The target was a bacterial DNA-binding transcriptional regulator of the HxlR family.

Target sequence: MRKDTRSNCPINLSLEIFGDRWTLLVLRDVIFGGARHFRELLASPERISSNVLADRLATLVDHGLLTKADDPSHKQKVTYNLTEQAIQLVPVLAQLNVWGTRHLPVTDVHAARAEVLAVGGPPLWEVFMDELRETHLGPRARRQPAPSGPTVAARMQAACAAALDRVPGTAPSGQDHESQPAST

Starting minibinder: MSEKEIFDLKLTRHQLKGLLDLLEEDDAEGPDDPEEVKRNRRADMRAIRVNIARLERILKRAQ

Nothing here was measured in a lab; all structures and binding effects were computational predictions.

The first design made Ile48Leu in the binder's second helix, where isoleucine rested against target Gln157. Provided leucine was present, the binder's hold was predicted to tighten, and this became the current lead. Leu48 met the same glutamine, so moving the side chain's branch point may simply have improved the fit or favored the helix.

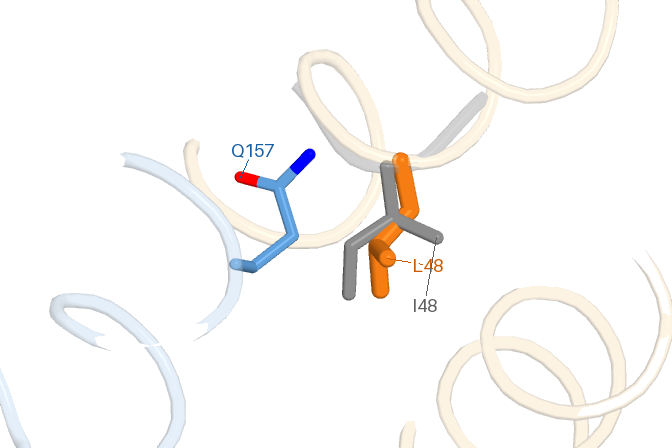
Ile48Leu beside target Gln157, with the old side chain gray, the new one orange and the target blue. In every panel, a dashed line is a polar contact in that particular model; the text follows the consensus of the predictions, so the two can differ.

Leu9Met changed a first-helix leucine that only grazed target Val109 and Leu164. The computed binding came out weaker than the current lead's, so leucine stayed. Methionine did settle against Leu164, but perhaps not well enough to repay the cost of ordering a more flexible chain.

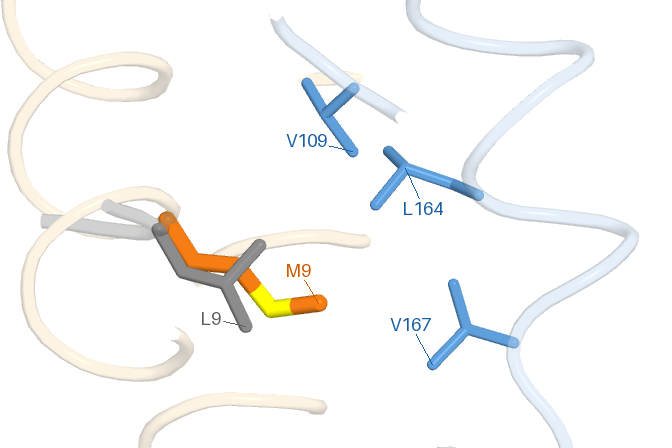
Leu9Met with target Val109, Leu164 and Val167.

Arg54Tyr replaced a second-helix arginine that lay against target Leu164 and Pro172, formed a salt bridge with Asp165 and hydrogen-bonded to the Thr170 backbone. It left the predicted hold far looser and was dropped. The binder could no longer be placed reliably, possibly because a rigid aromatic ring did not fit where a flexible polar chain had.

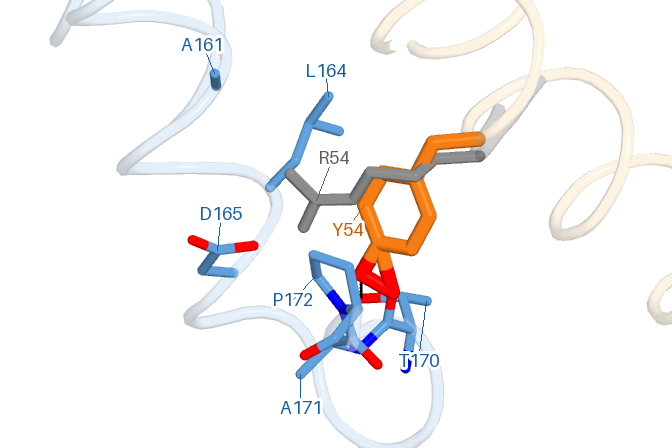
Arg54Tyr among target Leu164, Asp165, Thr170 and Pro172.

Leu16Met altered a first-helix residue just within reach of target Gln157. With it, the binder was expected to bind about as before, and the current lead stood. Met16 made fuller contact with Gln157, while small gains and losses elsewhere may have cancelled out.

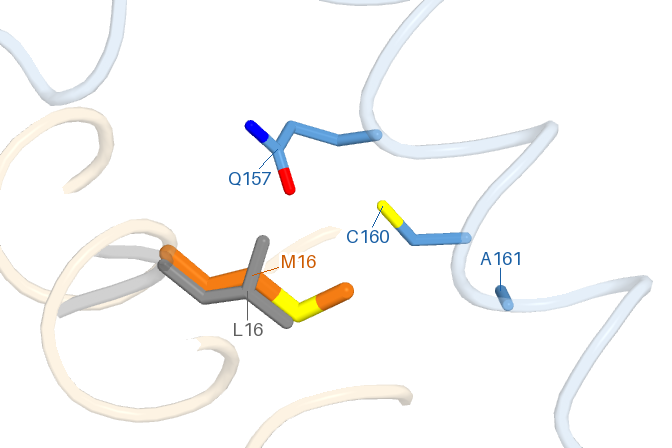
Leu16Met near target Gln157, Cys160 and Ala161.

Glu25Trp removed a first-helix glutamate that paired with target Arg36 and hydrogen-bonded to His37. With tryptophan present, the modelled hold loosened sharply, so glutamate was kept. No dependable binding arrangement emerged. A large neutral ring was probably a poor substitute for a carboxylate beside this basic target loop.

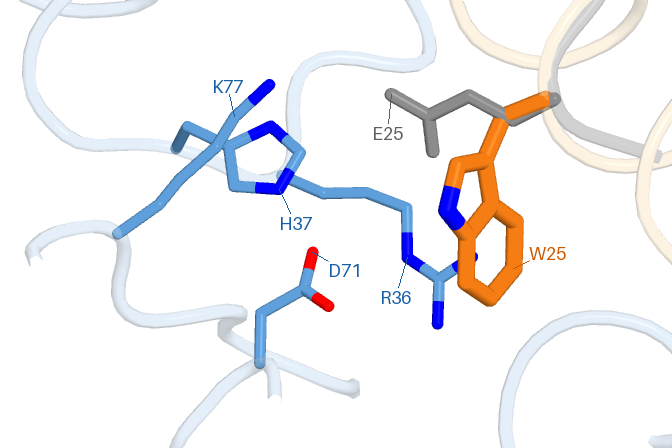
Glu25Trp with target Arg36, His37, Asp71 and Lys77.

Asp8Ala+Asp26Phe changed two first-helix aspartates. Asp8 touched and hydrogen-bonded to target Thr107 and His110, while Asp26 had no lasting partner. The binding prediction improved, making this the current lead. Ala8 still nestled against both residues without the hydrogen bonds, Phe26 reached target Thr135, and binder Met1, Thr12 and Leu16 gained contacts. Added nonpolar contact or reduced negative charge could have helped, but neither mutation was tested alone.

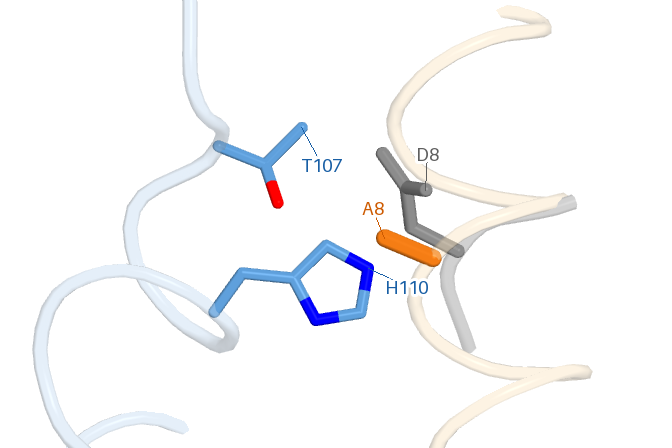
Asp8Ala beside target Thr107 and His110.

Leu16Met was then tried on this new background, where Leu16 already leaned on target Gln157. It left the predicted hold tighter than the current lead's and was carried forward. Methionine kept the same partner, so the contacts did not explain the gain. Since the same mutation had been neutral before, its value apparently depended on the changes at binder positions 8 and 26.

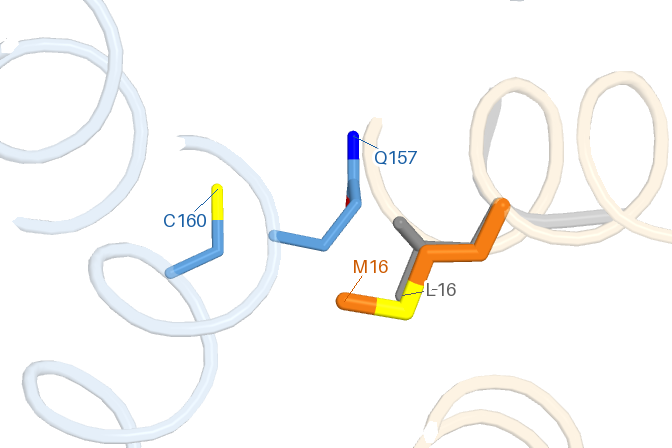
Leu16Met with target Gln157 and Cys160.

Phe7Asn replaced a first-helix ring lying against target Pro45 and Glu46. With asparagine, the binder was expected to bind far less avidly, and the design was set aside. Asn7 found no stable partner, and binder Lys10 also lost Pro45. Aromatic rings stack well on proline, and a small amide probably could not cover that surface.

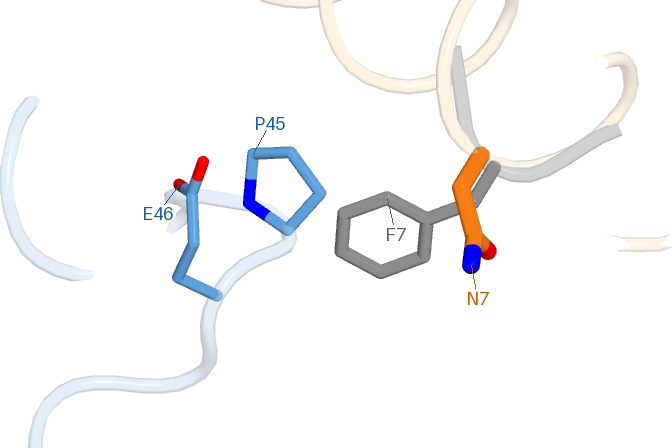
Phe7Asn beside target Pro45 and Glu46.

Leu11Lys+Arg54Met changed one residue in each helix. Leu11 sat among target Arg28, Pro45 and His110, while Arg54 engaged target Leu164, Asp165 and the backbones of Ala161 and Thr170. With both present, the hold was predicted to loosen greatly, and neither was kept. The complex could not be modelled with confidence. Burying a lysine near Arg28 was a plausible cause, though the loss of polar bonds at position 54 could also have contributed.

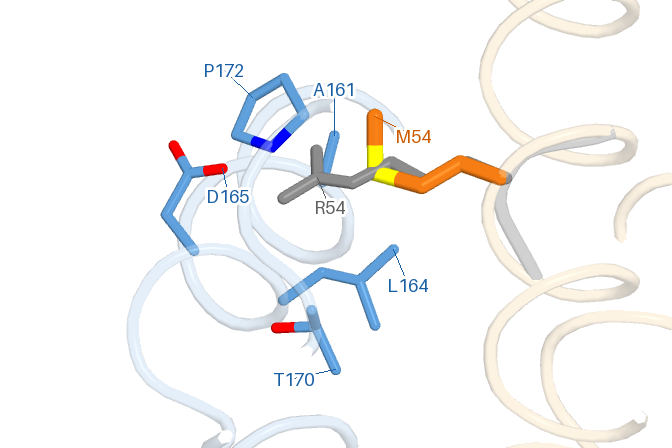
Arg54Met, laid onto the earlier design's pose, with target Ala161, Leu164, Asp165 and Thr170.

Lys4Arg+Leu55Ile altered a first-helix lysine that brushed target Thr107 and a second-helix leucine touching target Leu164. Computed binding was about unchanged, so the current lead stayed. Arg4 lay along target Pro105 and Thr107, and Ile55 retained Leu164. Both swaps preserved side-chain character, which may be why together they mattered little.

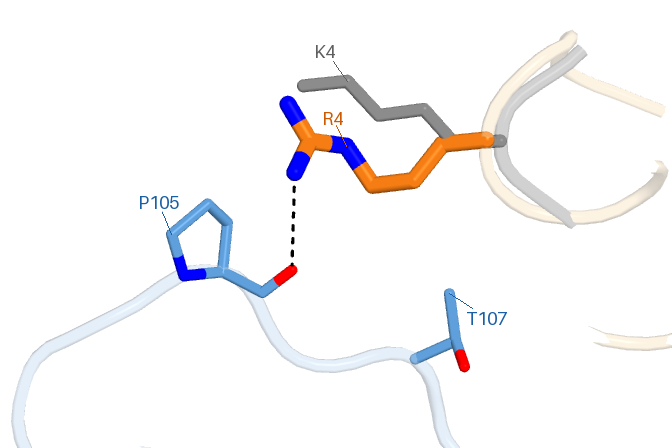
Lys4Arg near target Pro105 and Thr107.

Leu11Phe enlarged the binder leucine surrounded by target Arg28, Pro45 and His110. It left the modelled hold looser and was not retained. The ring kept Arg28 and His110 but lost Pro45, suggesting that this site needed leucine's shape as well as its hydrophobicity.

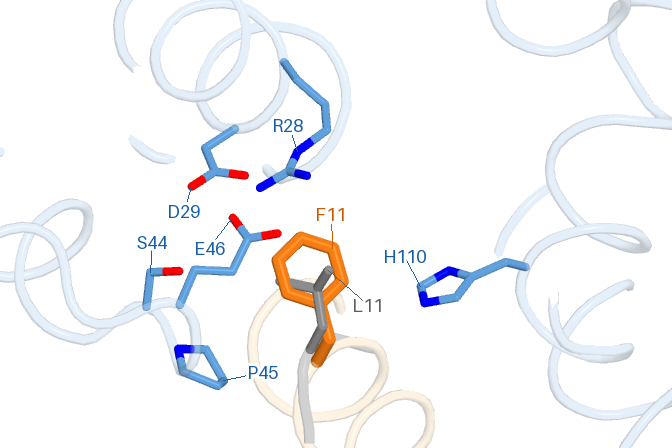
Leu11Phe among target Arg28, Pro45, Glu46 and His110.

Phe7Tyr added a hydroxyl to the binder ring covering target Pro45 and Glu46. With tyrosine, the binder was predicted to bind less avidly, so phenylalanine remained. Tyr7 kept both contacts and even hydrogen-bonded to those residues' backbones. The contacts did not account for the decline, although stripping water from the hydroxyl may have cost more than the bonds returned.

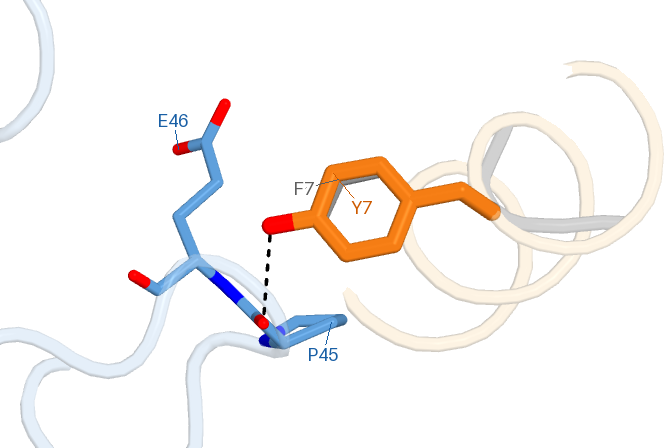
Phe7Tyr beside target Pro45 and Glu46.

Asp21Asn+Asp44Glu changed a first-helix aspartate close to the like-charged target Glu40 and a second-helix aspartate hydrogen-bonded to target Thr151. Provided both were present, the predicted hold tightened, and this became the current lead. Asn21 hydrogen-bonded to Glu40. The longer Glu44 bonded to both the side chain and backbone of Thr151 and touched target Ala154. Relieved repulsion and better reach were both plausible contributors, and this design could not separate them.

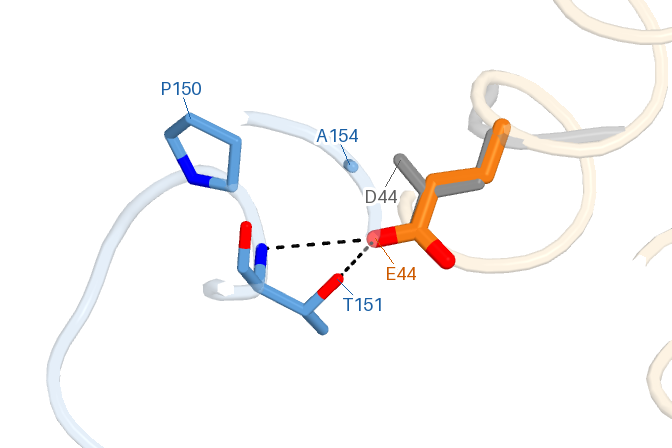
Asp44Glu with target Pro150, Thr151 and Ala154.

Ile58Ala trimmed a second-helix side chain resting on target Thr170. The binding prediction was about level with the current lead, which kept its isoleucine. Alanine still touched Thr170, so bulk seemed unimportant here. Binder Glu44 also lost its hydrogen bonds to target Thr151 without evident cost.

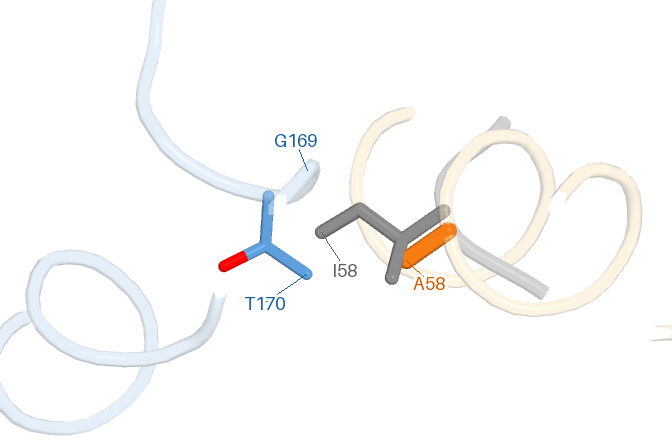
Ile58Ala near target Gly169 and Thr170.

Arg54Gln removed the binder charge paired with target Asp165, at a position that also contacted target Leu164 and the Thr170 backbone. It left the predicted hold much as it was, and arginine stayed. Gln54 kept only a hydrogen bond to Asp165. The salt bridge therefore looked dispensable, as long as a flexible polar chain took its place.

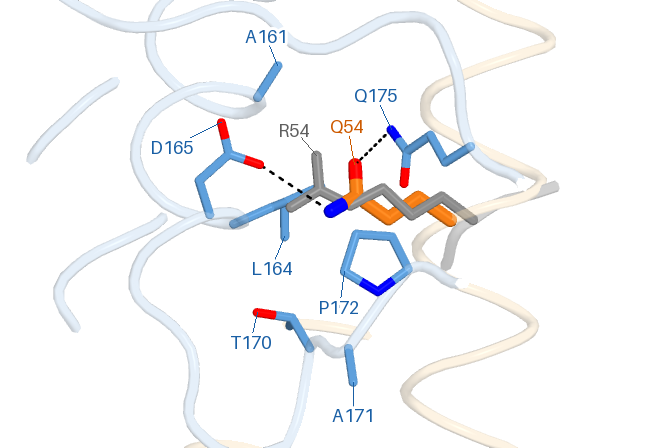
Arg54Gln among target Leu164, Asp165, Thr170 and Pro172.

Ala8Leu+Leu19Lys changed two first-helix residues. Ala8 touched target Thr107 and His110, while Leu19 lay over target Gly33, Gly34 and Gln157 and shared a backbone hydrogen bond with Gly33. With this pair, the binder was expected to bind much less avidly, and both were discarded. Leu8 lost His110, and Lys19 retained only the backbone bond. Crowding at position 8, lost nonpolar cover at position 19, or both could have been responsible.

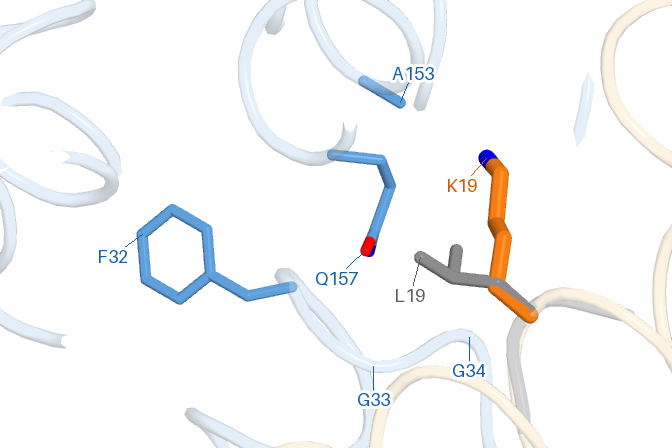
Leu19Lys with target Phe32, Gly33, Gly34 and Gln157.

The best design overall carried Asp8Ala+Leu16Met+Asp21Asn+Asp26Phe+Asp44Glu+Ile48Leu. It ranked far above the start in predicted binding, and its interface was modelled with confidence.

Final sequence: MSEKEIFALKLTRHQMKGLLNLLEEFDAEGPDDPEEVKRNRRAEMRALRVNIARLERILKRAQ

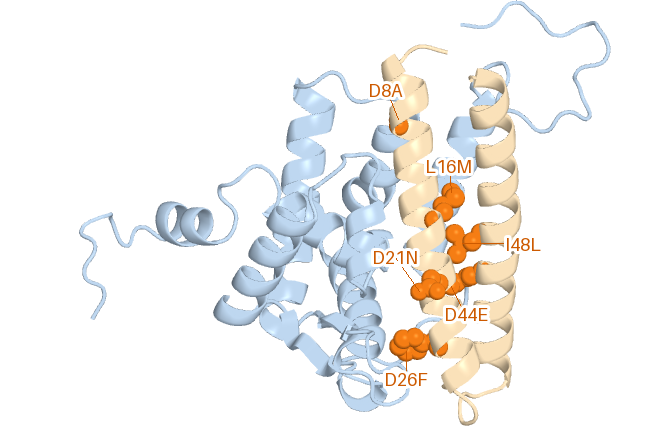
The final complex, with the target pale blue, the binder pale orange and side chains that differ from the start as orange spheres.

Taken together, the predictions favored a first helix with closely fitting nonpolar side chains: Phe7 on target Pro45 and Glu46, Leu11 among target Arg28, Pro45 and His110, and probably Leu19 over target Gly33 and Gly34. They also favored an acid at binder position 25, facing target Arg36, His37 and Lys77. Target Gln157 was best served by binder Leu48 and, in the later background, Met16. Binder Ala8 with Phe26, and Asn21 with Glu44, were favored as pairs. Position 54 accepted either arginine or glutamine opposite target Asp165, and position 58 needed little bulk.

On the binder, the predictions argued against tryptophan at 25, tyrosine at 54, phenylalanine at 11, methionine at 9 and added polarity at 7. Lysine at the nonpolar positions 11 and 19 also looked worth avoiding, though each was tried only alongside another mutation.